The target is the integrase core domain protein of Leptospira interrogans.

Target sequence: MAQGNSPVLTESQVQALERRKLEKQVEGEIETEHPGYLGCQDTYYVGTIKGVGRIYQQTFIDSYSKVAMAKLYDRKNALVAADMLNDKVVPWFEEEGVRLLRILTDRGTEYCGNREHHEFQLFLALEDIDHSKTEQDYTSVQWNL

Starting minibinder sequence: SYIVFFTFTDENGNEIDAKVTVDEDDAEEVIKYLKEEIKNTKSPTDKMVYIQMLIALKRLVRFQ

Computed backbone of the complex, before any changes:
Amino acid sequence: MAQGNSPVLTESQVQALERRKLEKQVEGEIETEHPGYLGCQDTYYVGTIKGVGRIYQQTFIDSYSKVAMAKLYDRKNALVAADMLNDKVVPWFEEEGVRLLRILTDRGTEYCGNREHHEFQLFLALEDIDHSKTEQDYTSVQWNL
Amino acid sequence: SYIVFFTFTDENGNEIDAKVTVDEDDAEEVIKYLKEEIKNTKSPTDKMVYIQMLIALKRLVRFQ
């Protein structure tokens, strides 16, 4: 079974998993995942506000925990994408005692670029977070409001 | 349950952090509610909060 590395789980996450095991009596084996295994981040163009300008939303989700985090910005660039991780995302994982291992994004310029000069790529390298990129078609995803 | 954390700026310029919990079984009803509130709200601040939650919730539902 075991991977070469132990799963990164906090005591609170272990307790949550044990509670779920006790509540479920369906299968003979337990499948485990953990928070931070895979996150997804994207940018949504919210609209233009008179007197302020264009407004964009950074959204991060953790699929295991079914948690989302969102913050509004007045621009769309690598610095803002990194700020979302630094200001909201990583602190949440630290409070949970868990490392974020991988982030999935589209190939927008706010997420992809020359590592030597790209704030998002530099942040991922500093935090040792792996980066996965979707197929090109995902760059055109629009939410109907 | 789905959990959404979001940050917005109120009319006084204060940064507000919020947390909302949505039962997974209610998610589609909540999405409908948010869409109606976005159409009908007169407050730009409230509208932006509803949009934030709507987009975040739709991402959670889609990713599942």
């Amino acid at each position: 079974m075991a991977q070469g590395n132990s799963p990164v789980l906090t005591e609170s996450q272990v307790q949550a998993l044990e509670r779920r095991k006790l509540e479920k009596q369906v299968e003979g084996e337990i499948e485990t995942e953990h928070p931070g295994y895979l996150g997804c981040q994207d940018t949504y163009y919210v609209g233009t506000i008179k007197g302020v300008g264009r407004i964009y939303q950074q959204t991060f989700i953790d699929s295991y925990s079914k948690v989302a985090m969102a913050k509004l910005y007045d621009r769309k660039n690598a610095l803002v994408a990194a700020d979302m991780l630094n200001d909201k995302v990583v602190p949440w994982f630290e409070e949970e005692g868990v490392r974020l291992l991988r982030i999935l994004t589209d190939r927008g310029t706010e997420y992809c670029g020359n590592r030597e000069h790209h704030e998002f790529q530099l942040f991922l390298a500093l935090e040792d977070i792996d980066h996965s990129k979707t197929e090109q078609d995902y760059t055109s995803v629009q939410w109907n409001l | 349950s789905y959990i959404v954390f979001f940050t917005f700026t109120d009319e006084n310029g204060n940064e507000i952090d919020a947390k909302v919990t949505v039962d997974e079984d209610d998610a589609e009803e909540v999405i409908k509610y948010l869409k109606e509130e976005i159409k009908n709200t007169k407050s730009p601040t409230d509208k932006m909060v509803y949009i934030q939650m709507l987009i975040a919730l739709k991402r959670l539902v889609r990713f599942q």

All structures and binding effects described here are computed, not measured.

What does Phe5Ile/Lys58Gln do? In the binder's first strand, Phe5 rests against target Val67, Met69 and Trp92; in its second helix, Lys58 touches target Trp143. Predicted affinity is higher, and this variant becomes the parent sequence. The binder shifts, Ile5 keeps the backbone hydrogen bonds to target Ala68 and Ala70, and Gln58 makes no lasting contact. Strand pairing apparently needs no aromatic ring here.

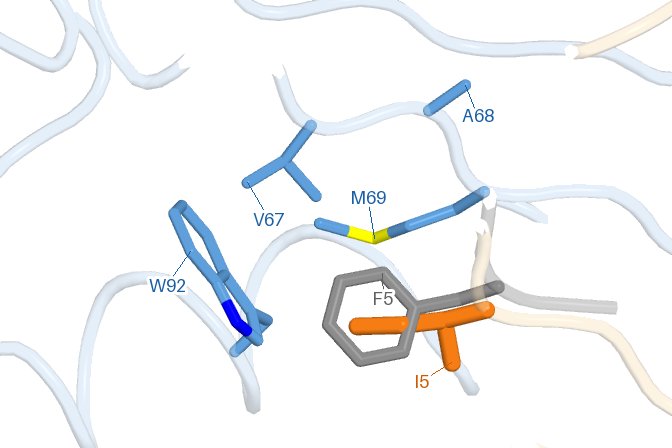
Phe5Ile beside target Val67, Met69 and Trp92, with the old side chain gray, the new orange and target residues blue. In every panel, a dashed line is a polar contact in that particular model; the description keeps to bonds found in a majority of the models.

Can the second helix take Ala56Ser/Leu60Lys? Ala56 grazes target Gln57, Thr59, Ala68 and Ala70, while Leu60 nestles among target Ile61, Lys66, Val67 and Ala68. The variant scores far below the parent sequence, with no reliable placement. Burying a charge in that largely nonpolar patch is probably costly.

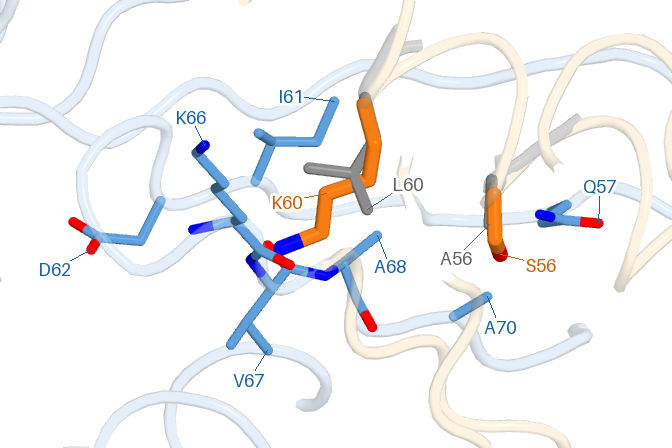
Ala56Ser/Leu60Lys overlaid near target Ile61, Val67 and Ala68.

How about Ser1Arg/Glu15Leu? Terminal Ser1 brushes target Lys66, and second-strand Glu15 brushes target Lys71. This pair is expected to reduce affinity. Arg1 only skims the target, Leu15 has no steady partner, and binder Thr7 stops packing against target Lys88. A more positive binder may suit these lysines poorly.

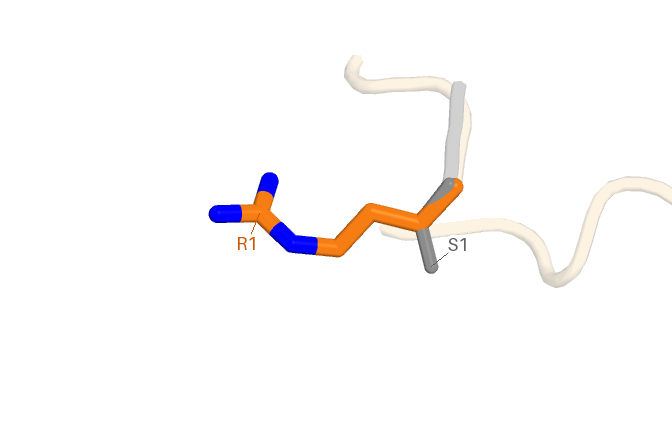
Ser1Arg on the binder.

What follows from Ile3Phe/Ala56Lys? First-strand Ile3 touches target Val67 and pairs with the backbone of target Lys66 and Ala68; Ala56 faces the target's sheet. Predicted affinity is much lower, and no dependable complex emerges. Either larger side chain could crowd the interface.

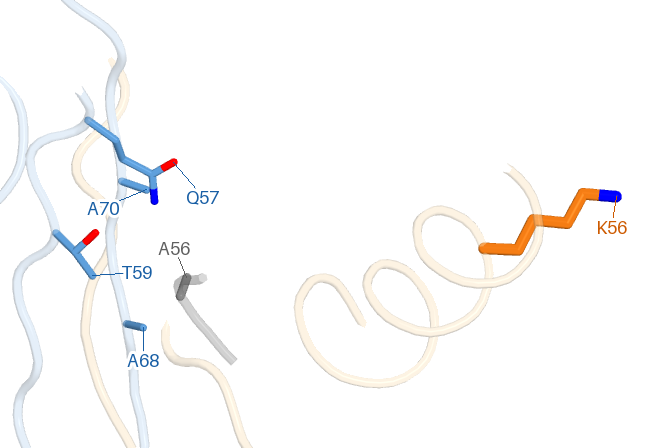
Ala56Lys overlaid near target Gln57, Thr59, Ala68 and Ala70.

Where does Glu24Ile/Ile55Lys lead? Glu24, in the first helix, forms a salt bridge with target Lys66, and Ile55, in the second, lies against target Tyr44. The variant comes out far behind in the prediction, its placement uncertain. Giving up both a charge pair and a hydrophobic contact is the likely cause.

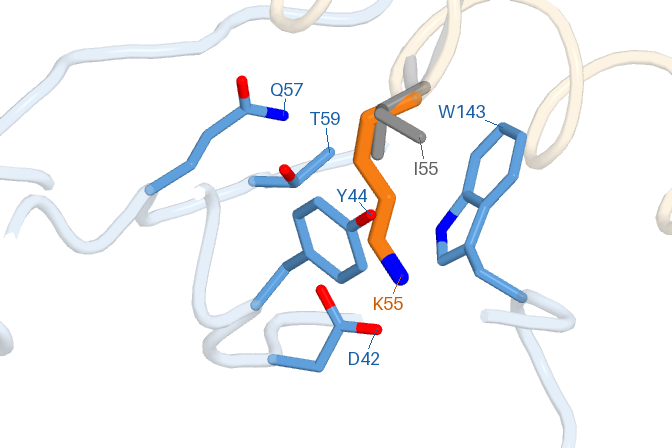
Ile55Lys near target Tyr44, Gln57 and Trp143.

Does the trimming in Ile5Val/Ile51Val matter? Ile5 pairs with the target's strand, and second-helix Ile51 touches target Val46. Predicted affinity is about unchanged, so the parent sequence stays. Both valines preserve those contacts, though the binder shifts and its tail loses contacts with target Ser63 and Lys66. Smaller branched side chains seem adequate.

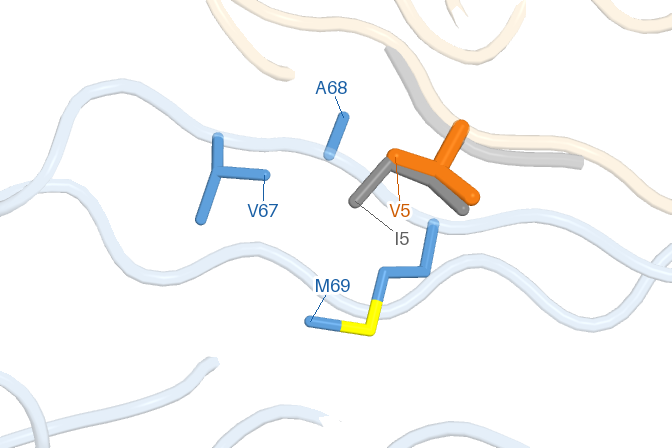
Ile5Val overlaid near target Val67, Ala68 and Met69.

What happens with Phe6Glu/Phe63Val? First-strand Phe6 covers target Ala70, while Phe63, ending the second helix, meets target Cys40, Ile61 and Ser63. The edits are expected to reduce affinity sharply, leaving no trustworthy pose. Glutamate probably suits the nonpolar contact poorly, and valine may be too short.

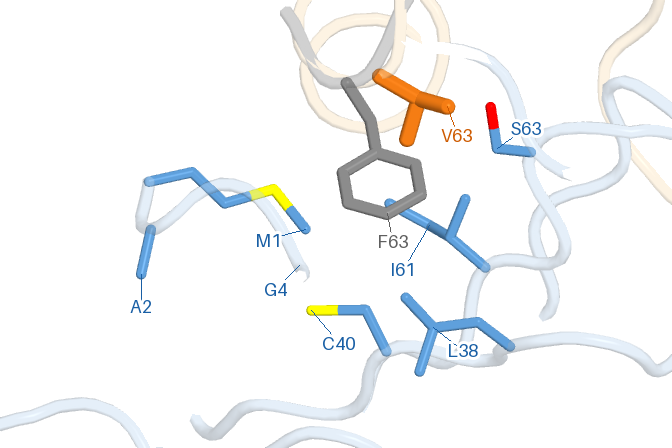
Phe63Val overlaid near target Cys40, Ile61 and Ser63.

And Ala56Gly/Leu60Arg, where both old residues face the sheet around target Ala68? This variant scores far below the parent sequence and cannot be placed with confidence. Arginine, like lysine, would bring charge to leucine's hydrophobic seat, and glycine may loosen the helix.

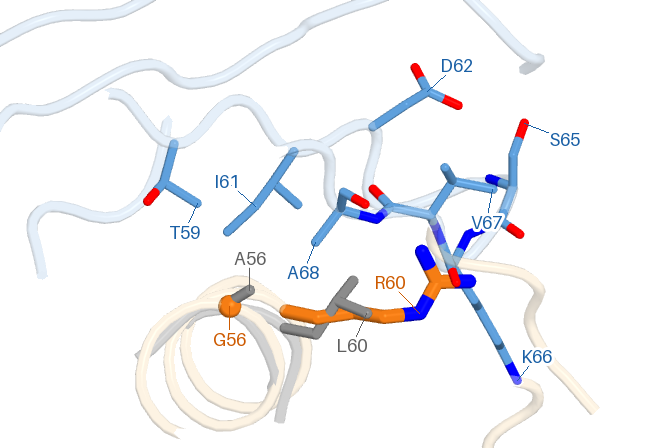
Ala56Gly/Leu60Arg overlaid near target Ile61, Val67 and Ala68.

How does Phe6Ser/Glu24Asp fare, altering the partners of target Ala70 and Lys66? It comes out behind in the prediction. Asp24 retains the salt bridge but not the packing, and Ser6 hardly reaches Ala70. New contacts from binder Thr7 and Gln52 apparently cannot make up for the lost packing.

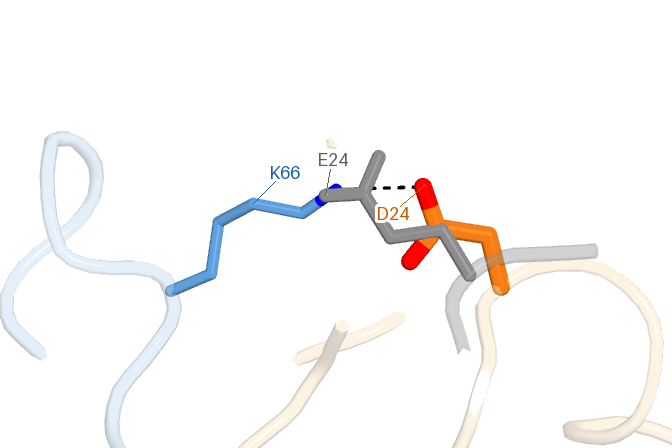
Glu24Asp beside target Lys66.

What of Met48Leu/Phe63Met, at opposite ends of the second helix? Met48 touches target Val46, Ile49, Ile55 and Leu72; Phe63 covers the patch around target Cys40. The variant scores above the parent sequence and replaces it. Leu48 holds target Ile49 and Leu72, and Met63 holds target Cys40 and Ile61. Both remain hydrophobic and may fit more comfortably, but the contacts do not explain the gain.

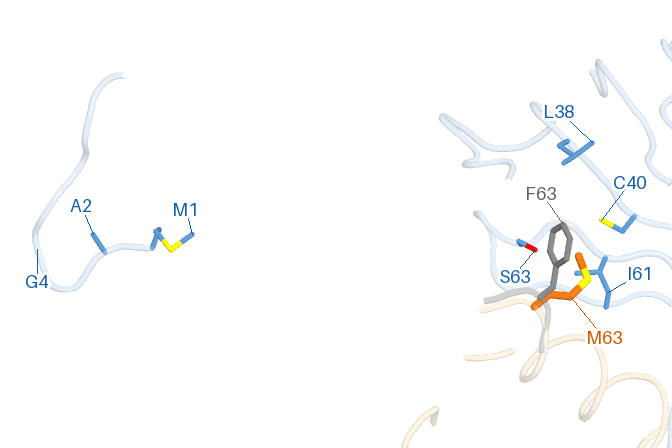
Phe63Met near target Cys40, Ile61 and Ser63.

Which way does Ile3Thr/Gln58Leu go? Ile3 lies on target Val67, whereas Gln58 has no regular partner. Predicted affinity is lower. Thr3 keeps the strand contacts and Leu58 reaches target Leu145, so the reason is unclear; perhaps polar threonine matches Val67 less well.

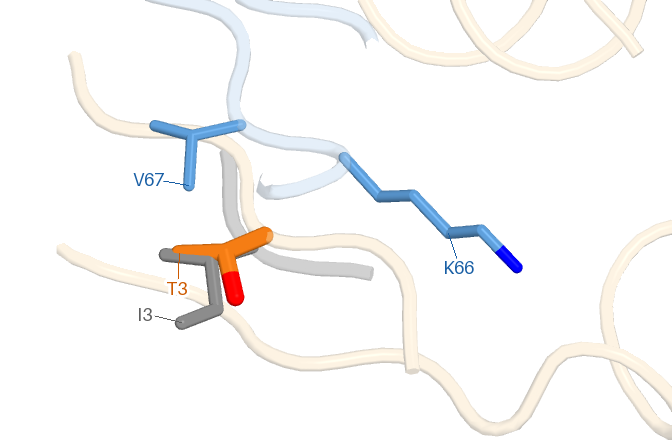
Ile3Thr beside target Lys66 and Val67.

What comes of Glu15Leu/Gln58Met, given that Glu15 merely skims target Lys71 and Gln58 is free? The variant falls far behind in the prediction. Leu15 finds no steady partner and Met58 reaches target Trp143, but the binder moves and its Thr7 loses a backbone hydrogen bond to target Ala70. Frayed strand pairing may be responsible.

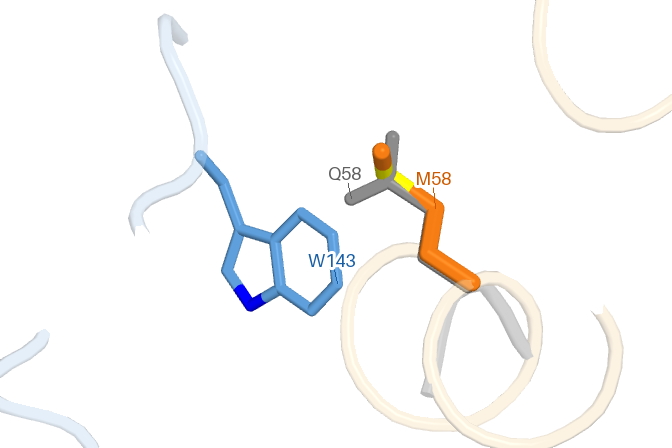
Gln58Met overlaid near target Trp143.

How does the second helix respond to Asp46Tyr/Arg59Lys? Asp46 makes no lasting target contact, and Arg59 forms a salt bridge with target Asp42. The edits are expected to enhance affinity, and both join the parent sequence. Lys59 keeps the bridge and also packs against target Asp42 and Ile61, suggesting a snugger fit. Tyr46 stays off the interface, though it could contribute indirectly.

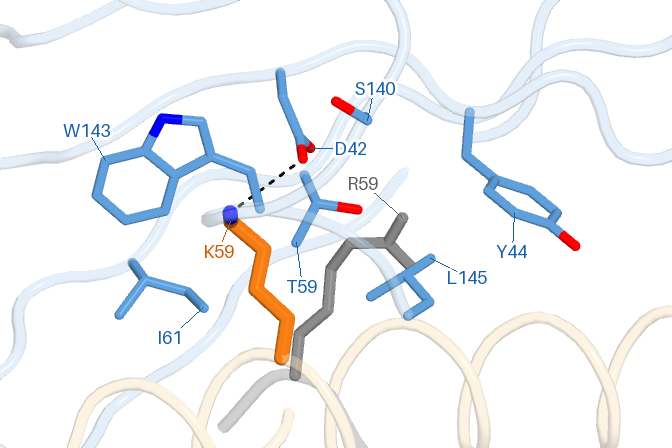
Arg59Lys near target Asp42, Tyr44 and Ile61.

What would Tyr2Glu/Arg62Ile change? First-strand Tyr2 leans on target Lys66; second-helix Arg62 has no steady partner. Predicted affinity is far lower, with no convincing pose. Losing the ring may matter, as may exposing a hydrophobic residue on the helix.

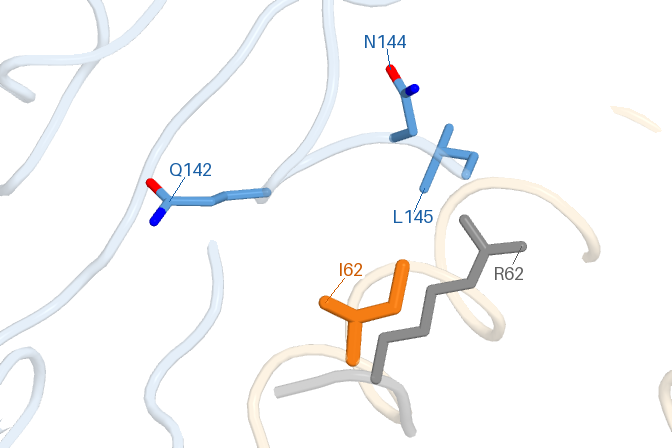
Arg62Ile overlaid near target Gln142, Asn144 and Leu145.

Does Gln52Met/Ile55Met make a difference? In the second helix, Gln52 touches target Gln57 and Leu72, and Ile55 touches target Tyr44 and Gln57. The variant scores about level with the parent sequence, which is retained. Met52 keeps a backbone hydrogen bond to target Gln57 and adds packing on target Ala70 and Lys71, while Met55 holds only Tyr44. Gain and loss may cancel.

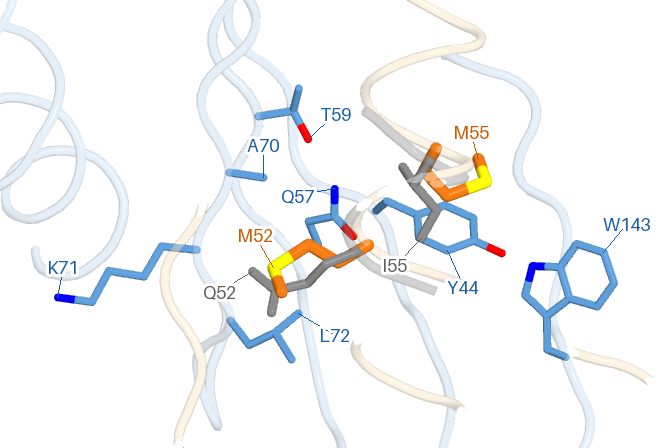
Gln52Met/Ile55Met near target Tyr44, Gln57 and Leu72.

What does the first strand do with Tyr2Lys/Phe6Met, replacing rings that lie on target Lys66 and Ala70? The variant comes out behind in the prediction. Lys2 scarcely touches the target, and the strand slips by a residue: binder Val4 takes over Ile3's pairing, while Met6 pairs with target Ala68 and Ala70 and meets Met69 and Trp92. This register seems less favorable.

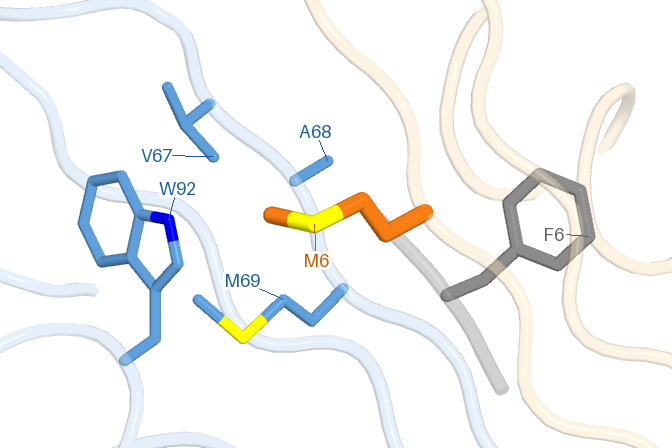
Phe6Met overlaid near target Ala68, Met69 and Trp92.

How about Gln58Trp/Gln64Glu? Gln58 is unengaged, and terminal Gln64 grazes target Ser63 and Lys66. Predicted affinity is lower. Trp58 meets target Trp143 and Glu64 forms a salt bridge with Lys66, but binder Gln52 loses its backbone hydrogen bond to target Gln57. Peripheral gains may come at the expense of the helix's seating.

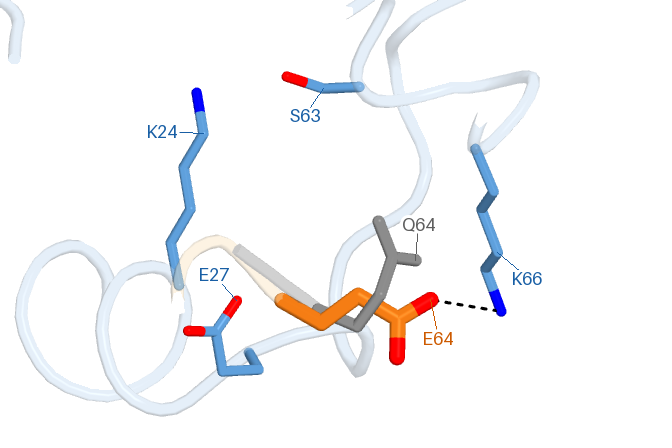
Gln64Glu near target Ser63 and Lys66.

What is the effect of Tyr2Asp/Lys59Ile? Tyr2 rests on target Lys66, while Lys59 forms a salt bridge with target Asp42 and touches target Ile61. The pair is expected to reduce affinity greatly, and the binder's position becomes uncertain. Isoleucine cannot supply the bridging charge, nor aspartate the ring's broad surface, and either loss could be responsible.

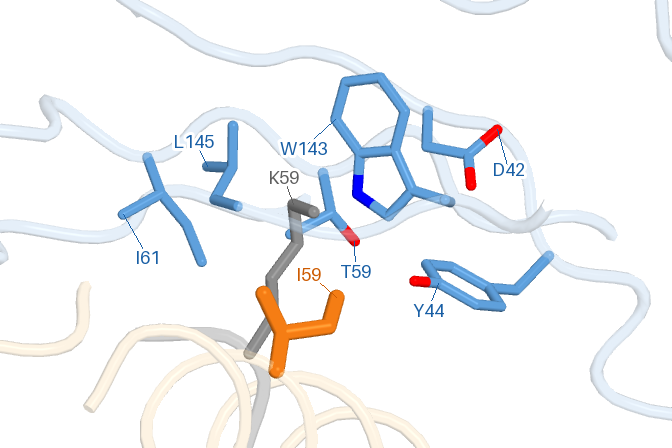
Lys59Ile near target Asp42, Tyr44 and Ile61.

Where does Ser1Asn/Ala56Val land, with Ser1 brushing target Lys66 and Ala56 just reaching the target's sheet? It scores below the parent sequence. Asn1 has no steady contact and Val56 still only grazes the sheet, but the binder shifts, losing Ile3's hydrogen bond to target Lys66 and some packing on target Met69 and Lys66. Valine's bulk may nudge the helix aside.

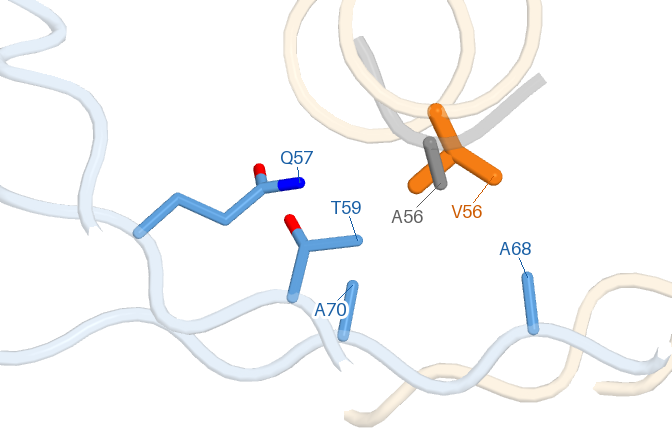
Ala56Val near target Gln57, Thr59, Ala68 and Ala70.

The best design overall carries Phe5Ile/Asp46Tyr/Met48Leu/Lys58Gln/Arg59Lys/Phe63Met. Its predicted affinity is far higher than the starting design's, and its interface is modelled with confidence. The edits arrive in pairs, so none can be credited alone.

Final minibinder sequence: SYIVIFTFTDENGNEIDAKVTVDEDDAEEVIKYLKEEIKNTKSPTYKLVYIQMLIALQKLVRMQ

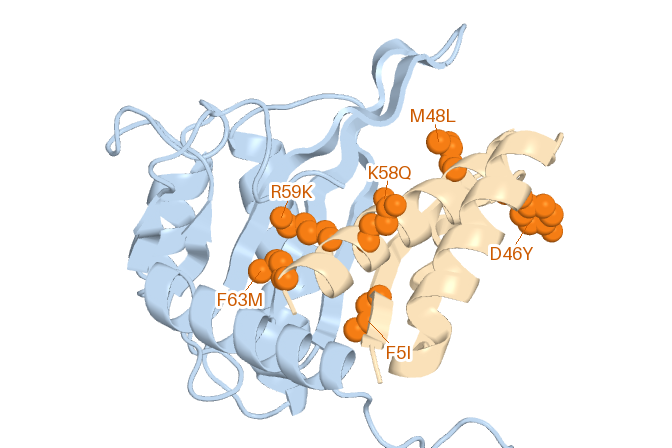
The whole final complex, with the target pale blue, the binder pale orange and side chains that differ from the start as orange spheres.

So what does this target want from a binder? The predictions favor a first strand whose positions 3, 5 and 7 pair with the backbone of target Lys66, Ala68 and Ala70, with branched hydrophobic side chains at 3 and 5 and aromatic rings at 2 and 6. Nearby, the acids of binder Asp17 and Glu24 meet target Lys88 and Lys66.

Along the second helix, they favor nonpolar side chains against the target's sheet: leucine at 48 and 60, isoleucine or valine at 51, isoleucine or methionine at 55, and methionine at 63. Between these, alanine suits position 56, glutamine or methionine at 52 meets target Gln57, and lysine at 59 pairs with target Asp42.

Judging from the paired edits, the predictions disfavor charge at binder positions 2, 6, 55, 56 and 60, loss of the salt bridges at 24 and 59, and hydrophobic replacements at the peripheral positions 15, 58 and 62, even when these add a contact.